# Side-chain preferences of a minibinder against a TfoX N-terminal domain

The target is a TfoX N-terminal domain-containing protein from Planctomycetota, and the sequence shown may be just one domain of it. Its binding site is built from strands and loops, and faces a helical minibinder of 89 residues.

Target sequence: MAYNEEISSRIFRLLRRRKGLSGKKMFGGFAYLLHGNLCCGVRDDYLILRVGPDAYQQFLQSPHTREFAPAGRVMRGWVVVEQEGFEGEDDLQRLITQAVDFTLSLPPKDAA

Starting binder sequence: SLEKRLEGLSPEEKRRVLLEHIREDLFYIYIQLAMIVDDLTPIKMELEKIGSPRAKEQYARASSIRSRVEALIKIVEEMNEEVEELLKQ

Modelled complex:
């Protein structure tokens, strides 16, 4: 399993100036972290976003959005957005900003 | 079910389906472990603010849990590397 590197590059361009940004390959995809906390990533041609438990149910009502359920086990607070949901750069920026806002609400792991 | 997904498949196809399923299980486990590490951070910060001798003992216990969970994450990563190698065969 591989990930679309163009999508990963689009995410990087939105995040590249953020303090505490890091990235790593994982489980056939690529993940971005902010201050050591998982934020978002790409797998195949879809986004995986950490939106948190409070926004989760409302976010699932968005078009082209579904549960993130590796091995059929739903990860509450996480969503998948299909490529149709972020074809435009404005849509991608909006989605990534939501994941960033949640992730930055978490205590930073690398600033302890 | 996984068993139903395997029905009618050749041995090579079954092997591939099983390995991919294991990779998905490891992915779920990995994220769960990473989130445990995330959750320990605010607990340690709150204990540090209290600062009493008993809170310092609990801080050390939280640090021990984090260290052990990080070791488990490394093992899960190693298991995934092996699964990826097996998928190449």
């Amino acid at each position: 399993m591989a990930y679309n590197e163009e999508i990963s590059s689009r995410i990087f361009r939105l995040l590249r100036r953020r303090k505490g940004l890091s990235g790593k390959k994982m489980f056939g995809g690529f993940a971005y972290l902010l201050h050591g906390n998982l934020c978002c990533g790409v797998r195949d041609d879809y986004l995986i976003l950490r939106v948190g438990p409070d926004a989760y149910q409302q976010f699932l009502q968005s078009p082209h959005t579904r549960e993130f359920a590796p091995a059929g086990r739903v990860m509450r607070g996480w969503v998948v957005v299909e490529q149709e949901g972020f074809e435009g750069e404005d849509d991608l920026q909006r989605l990534i900003t939501q994941a960033v806002d949640f992730t930055l609400s978490l205590p930073p792991k690398d600033a302890a | 079910s996984l068993e139903k997904r395997l029905e009618g498949l050749s041995p090579e196809e079954k092997r591939r389906v099983l390995l991919e399923h294991i990779r998905e299980d490891l992915f779920y486990i990995y994220i769960q472990l990473a989130m445990i590490v995330d959750d320990l951070t605010p607990i340690k910060m709150e204990l540090e603010k209290i600062g009493s001798p008993r809170a310092k003992e609990q801080y050390a216990r939280a640090s021990s849990i984090r260290s052990r969970v990080e070791a488990l994450i490394k093992i899960v990563e190693e298991m995934n590397e092996e699964v990826e190698e097996l998928l190449k065969q």

The site combines nonpolar target residues, including M26, F27, F68, P70, M75, W78 and P107, with the basic K24, R43, R50, R73 and K109. The binder meets it mainly through helix 2, with support from helix 3. All structures and outcomes described here are computed, and none rests on a binding measurement. Each round compares a variant with the parent sequence, the best design up to that point.

## Round 1: F27L

F27L, in helix 2, is predicted to be helpful. Leucine lies against target F27, R43, F68 and P70, as phenylalanine does. Elsewhere, binder R23, A34 and V76 gain contacts, while M35 leaves target W78. The smaller side chain may let the helices settle better, and it enters the parent sequence.

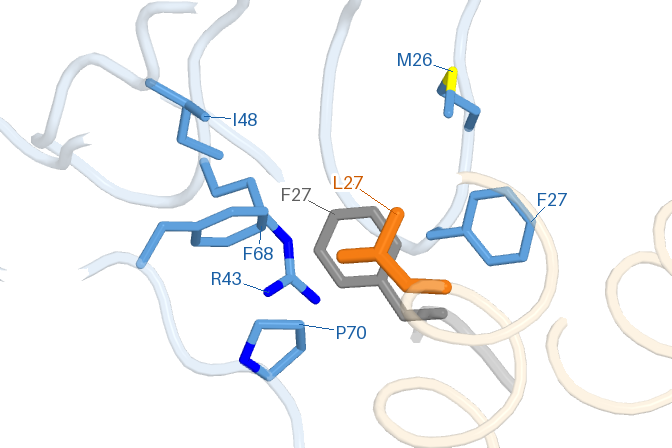
F27L among target M26, F27, R43, I48, F68 and P70, with the old side chain gray, the new one orange and target residues blue. Only one of the repeated predictions is pictured each time, with dashes for its possible hydrogen bonds; a bond that most other predictions lack is treated as absent in the text.

## Round 2: N80V

The helix 3 substitution N80V is predicted to be harmful and is dropped. Both side chains touch target F27, but binder R23, L26 and L27 lose contacts nearby. Valine branches close to the backbone and suits helices poorly, which may disturb this region.

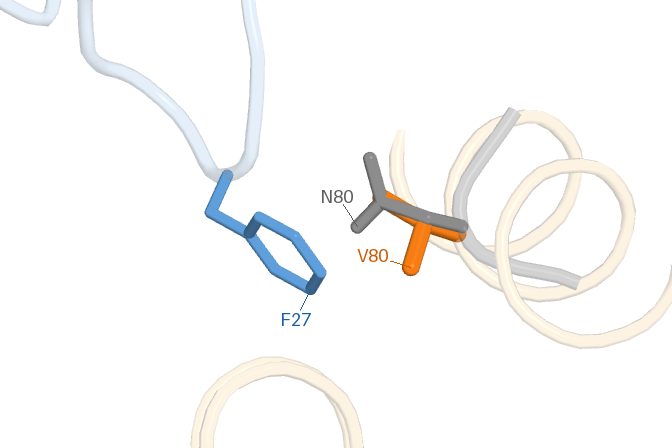
N80V beside target F27.

## Round 3: Y28H

The prediction for Y28H, in helix 2, is harmful, so tyrosine stays. Histidine still meets target P70, R73 and M75, although binder Y30 loses target L38. A smaller, more polar ring probably covers the proline and methionine less effectively.

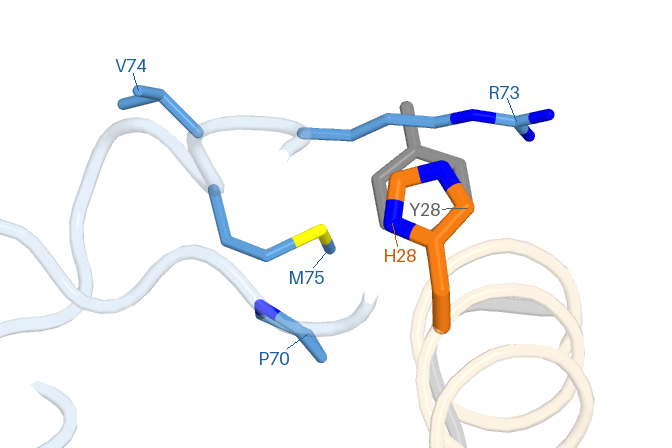
Y28H with target P70, R73, V74 and M75.

## Round 4: D25T

D25T is predicted to be helpful and is carried forward. This helix 2 position gives up a salt bridge with target R73, and threonine only grazes target A71 and R73. The contacts do not explain the gain, but they show that a modelled salt bridge can be expendable.

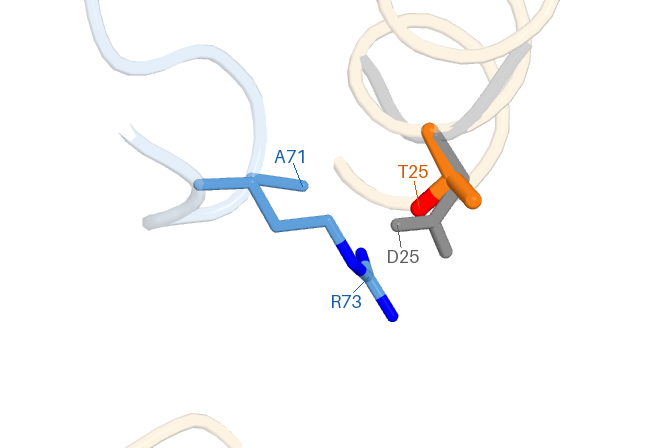
D25T near target A71 and R73.

## Round 5: L27F+Y28I

Together, L27F+Y28I are predicted to be harmful, and neither is kept. Phenylalanine trades target P70 for I48, while isoleucine lacks tyrosine's contact with target R73. The binder shifts, forming a hydrogen bond from its Q32 to target R73 but losing the one from its Y30 to target K24. This round cannot divide the cost between the substitutions.

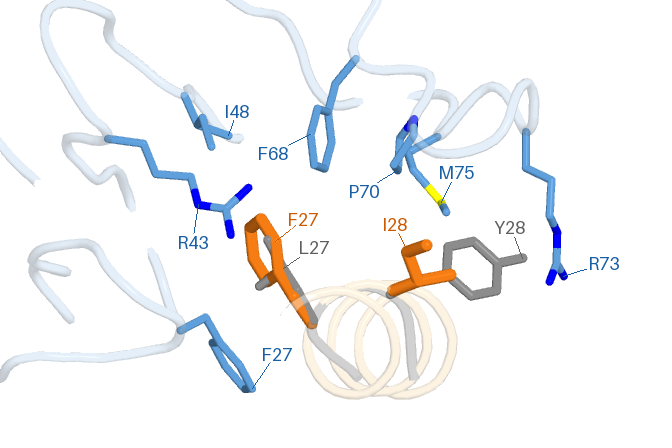
L27F+Y28I among target F27, R43, I48, F68, P70, R73 and M75.

## Round 6: I31L+T41D

The helix 2 pair I31L+T41D is predicted to be helpful, and both join the parent sequence. Leucine retains target F68, M75 and W78, and aspartate retains target P107. Binder M35 gains target M75, while the A34 backbone loses its hydrogen bond to target K109. A better nonpolar fit or an added negative charge near that lysine could account for the result.

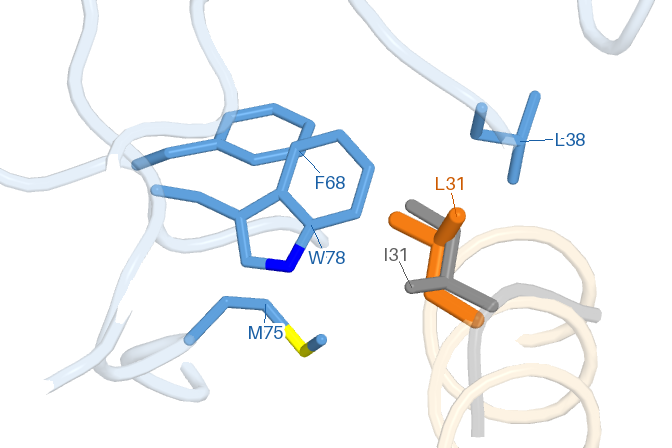
I31L against target L38, F68, M75 and W78.

## Round 7: E24S+E84D

E24S+E84D is predicted to be harmless, with no gain to carry forward. In helix 2, serine replaces the salt bridge to target R43 with a hydrogen bond and touches target P70 and A71. In helix 3, the shorter aspartate loses glutamate's hydrogen bond to the backbone of target G28. Neither glutamate appears essential.

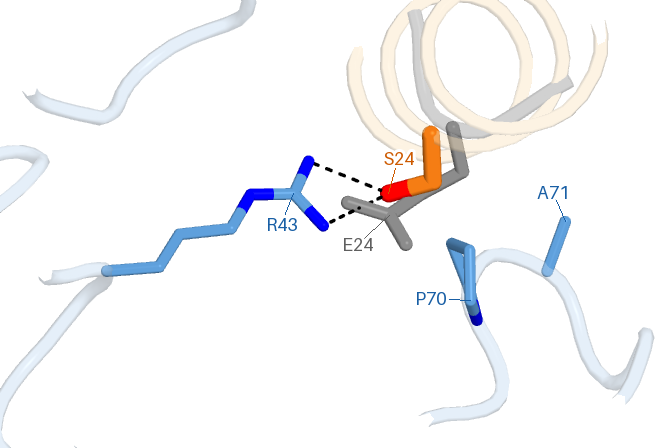
E24S with target R43, P70 and A71.

## Round 8: A62I

A helpful effect is predicted for A62I, which is retained. Neither residue at this helix 3 position makes steady contact with the target, although binder H21 now reaches target A71. Isoleucine might improve the binder's internal packing, but the contacts leave the cause open.

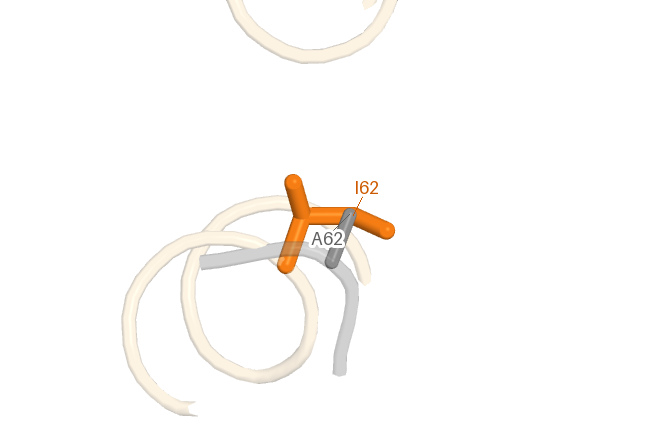
A62I, with no target residue close enough to be drawn.

## Round 9: A34S

A34S is predicted to be harmless and is not adopted. Like alanine, serine at this helix 2 position only brushes target L38, so a small polar group seems tolerable. A new hydrogen bond from binder E24 to the backbone of target A71 brings no evident benefit.

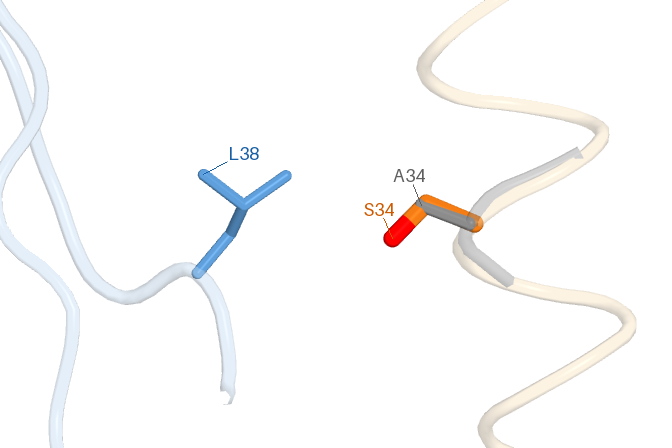
A34S near target L38.

## Round 10: L27F

On its own, L27F is predicted to be harmful, and leucine remains. The ring adds target M26, I48 and F68 but gives up P70, while binder H21 and E24 lose target A71 and P70, respectively. Its bulk may ease the helix away from that loop, so reaching more residues need not mean fitting better.

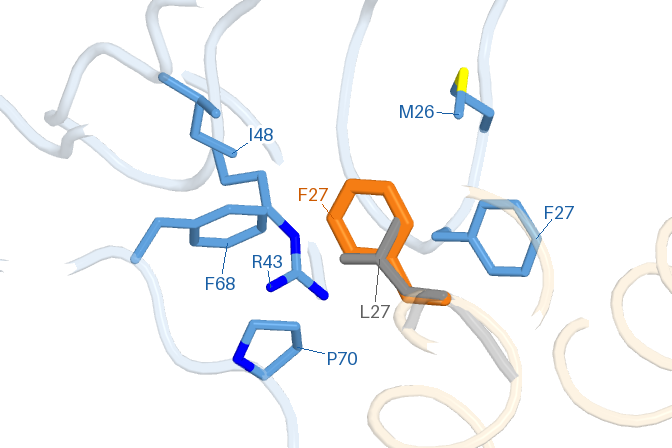
L27F among target M26, F27, R43, I48, F68 and P70.

## Round 11: L31Y

L31Y is predicted to be harmful and is set aside. Tyrosine keeps target F68, M75 and W78 and extends to M26 and L38. However, binder Q32 and M35 lose target M75, and binder D41 loses target P107. The hydroxyl-bearing ring may be too large or too polar for this nonpolar patch.

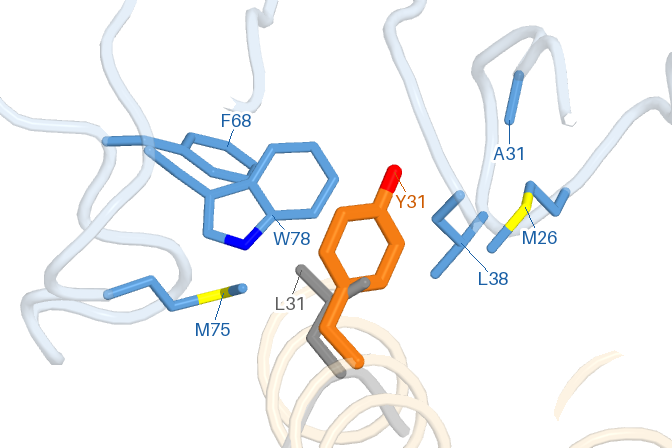
L31Y among target M26, L38, F68, M75 and W78.

## Round 12: R23I

The predicted effect of R23I, in helix 2, is neutral, leaving the parent sequence unchanged. Isoleucine keeps target F27, loses G28 and removes a positive charge from beside target R43. Binder E20 gains target M1, while binder L27 and D41 lose target P70 and P107. Any relief of repulsion may be offset by the lost packing.

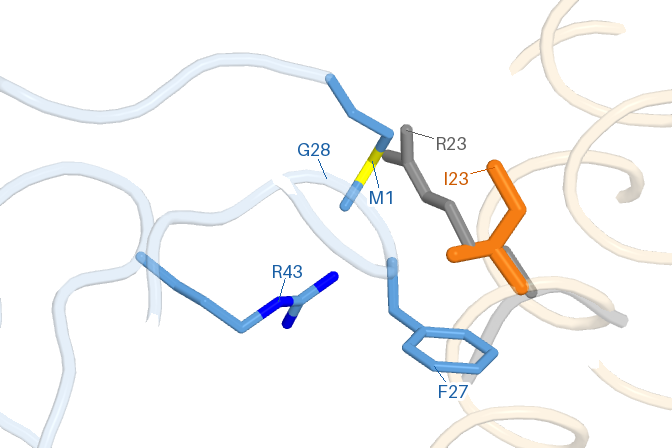
R23I with target M1, F27, G28 and R43.

## Round 13: R23P

R23P is predicted to be harmful and is rejected. Proline scarcely reaches target F27 and loses G28, and binder E24 parts from target P70. Since isoleucine is tolerated here, the likely problem is proline itself, which cannot donate a backbone hydrogen bond and tends to distort helices.

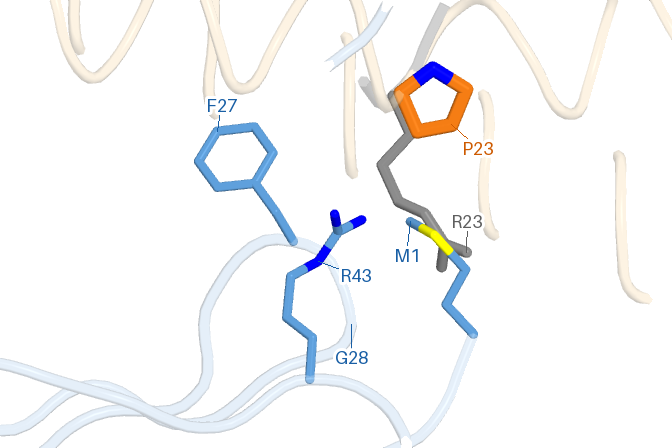
R23P with target M1, F27, G28 and R43.

## Round 14: H21M

H21M, in helix 2, is predicted to be harmless but offers no advantage, so histidine stays. Methionine loses the contact with target A71 and finds no steady replacement. That contact therefore seems minor, and is unlikely to explain the gain from A62I.

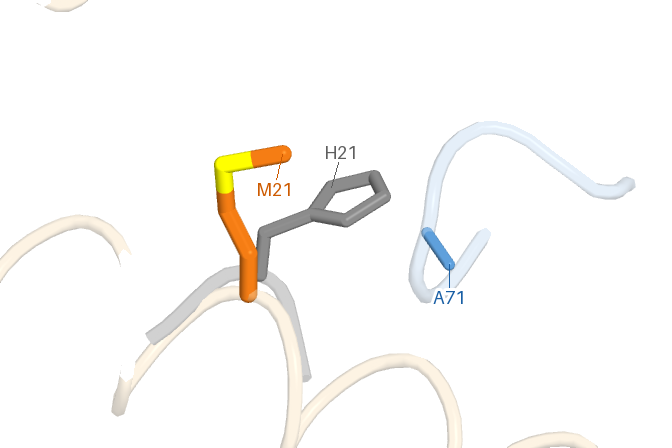
H21M near target A71.

## Round 15: Y28M+V37D

A harmful outcome is predicted for Y28M+V37D, and both are discarded. Methionine keeps target P70 and R73 but loses M75. Further along helix 2, valine rests against target K109, whereas aspartate hardly reaches it despite the complementary charge. Binder Y30 also loses its hydrogen bond to target K24. Either substitution could be responsible.

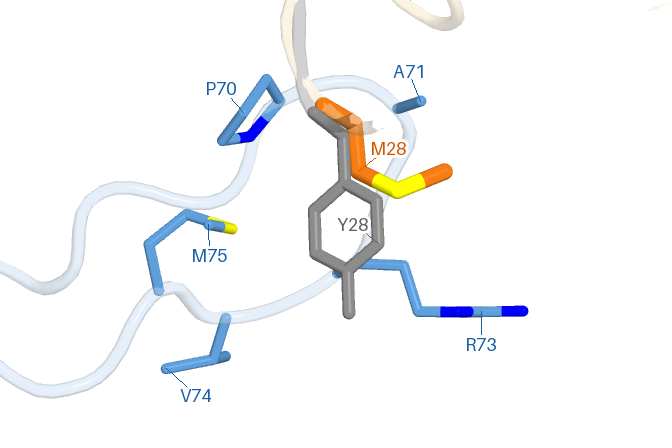
Y28M with target P70, A71, R73, V74 and M75.

## Round 16: L27T

L27T is predicted to be harmful, so leucine is kept. Threonine still touches target F27 and P70, and hydrogen-bonds to target R43 where leucine simply lies against it. The new bond apparently cannot make up for less nonpolar surface and a weaker preference for helices.

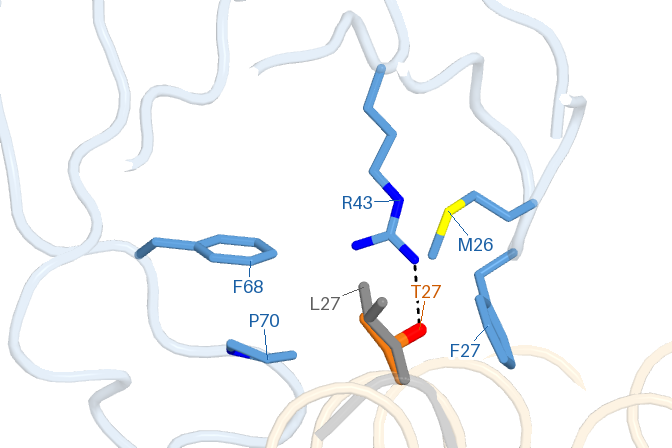
L27T among target M26, F27, R43, F68 and P70.

## Round 17: L27F+A71S

The combination L27F+A71S is predicted to be harmful and goes no further. Phenylalanine again gains target M26, I48 and F68 at the expense of P70, and binder H21, E24 and D41 lose contacts. Binder position 71, in helix 3, has no steady target contact with either side chain. Round 10 suggests that phenylalanine is enough to explain the result.

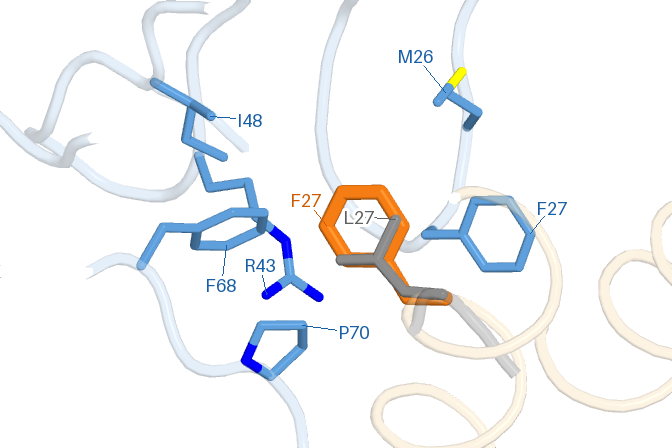
L27F with target M26, F27, R43, I48, F68 and P70.

## Round 18: H21Q+L31I

H21Q+L31I is predicted to be harmless, and the parent sequence stands. Glutamine only skims target A71, while isoleucine keeps target F68, M75 and W78, although binder M35 loses target M75. Both aliphatic isomers seem acceptable at position 31. This hints that T41D contributes in round 6, though no variant isolates it.

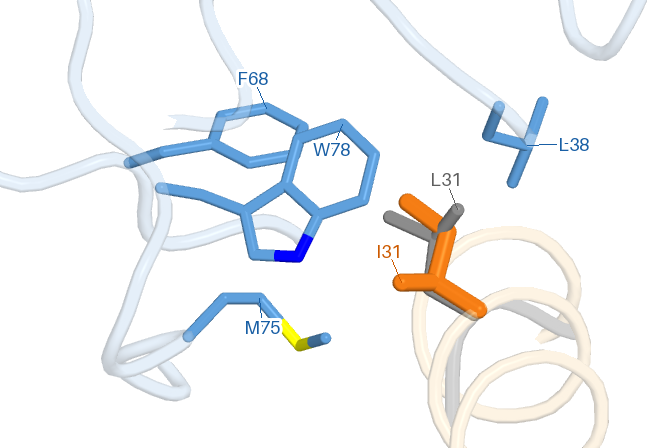
L31I against target L38, F68, M75 and W78.

## Round 19: Y28E+M35D

Y28E+M35D is predicted to be harmful and is not retained. Glutamate keeps tyrosine's partners, adding a salt bridge with target R73 and a hydrogen bond to the backbone of target A71. Aspartate, also in helix 2, exchanges contact with target M75 for a salt bridge with R50. The new ion pairs may not repay the cost of stripping water from charges beside a nonpolar surface, but the individual effects cannot be separated.

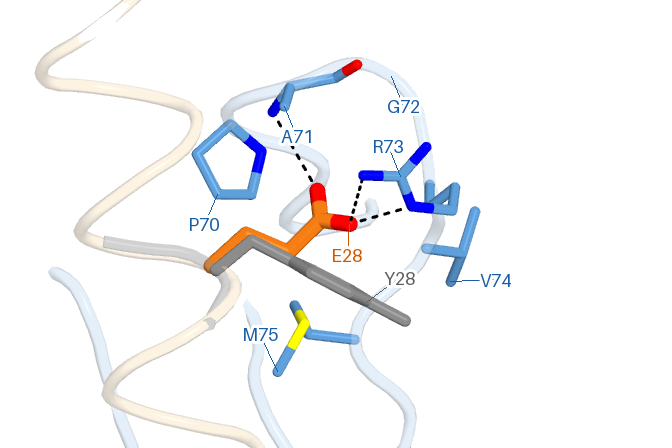
Y28E with target P70, A71, G72, R73, V74 and M75.

## The best design and what the target favors

The best design carries D25T+F27L+I31L+T41D+A62I. It is predicted to be far better than the starting binder, and its interface is modelled with confidence.

Final binder sequence: SLEKRLEGLSPEEKRRVLLEHIRETLLYIYLQLAMIVDDLDPIKMELEKIGSPRAKEQYARISSIRSRVEALIKIVEEMNEEVEELLKQ

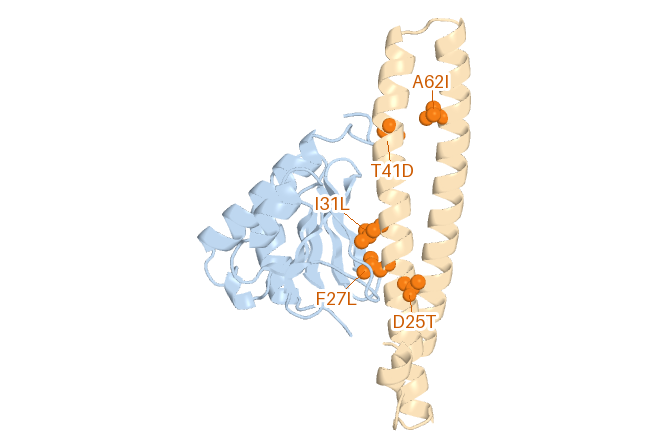
The final complex, with the target pale blue, the binder pale orange and side chains that differ from the start as orange spheres.

The predictions favor a largely nonpolar face on helix 2, centered on binder positions 27, 28 and 31. Position 27 does best with leucine, against target F27, R43 and P70. Position 28 favors tyrosine across target P70, R73 and M75, and position 31 accepts leucine or isoleucine against target F68, M75 and W78. Binder Y30, which is never varied, extends this face and hydrogen-bonds to target K24.

Around this center, acidic side chains meet the target's basic residues. In the final model, binder D38 pairs with target R50 and K109, binder D41 with target K109, and binder E77 with target K24, although none is tested alone. Threonine is favored over aspartate at binder position 25 and isoleucine over alanine at 62, while positions 21, 23, 24, 34 and 84 tolerate some change.

The predictions argue against aromatic bulk at binder positions 27 and 31, threonine at 27, histidine at 28, proline at 23 and valine at 80. They also disfavor placing acids at both 28 and 35, where side chains that cover the target's nonpolar surface fare better than new salt bridges.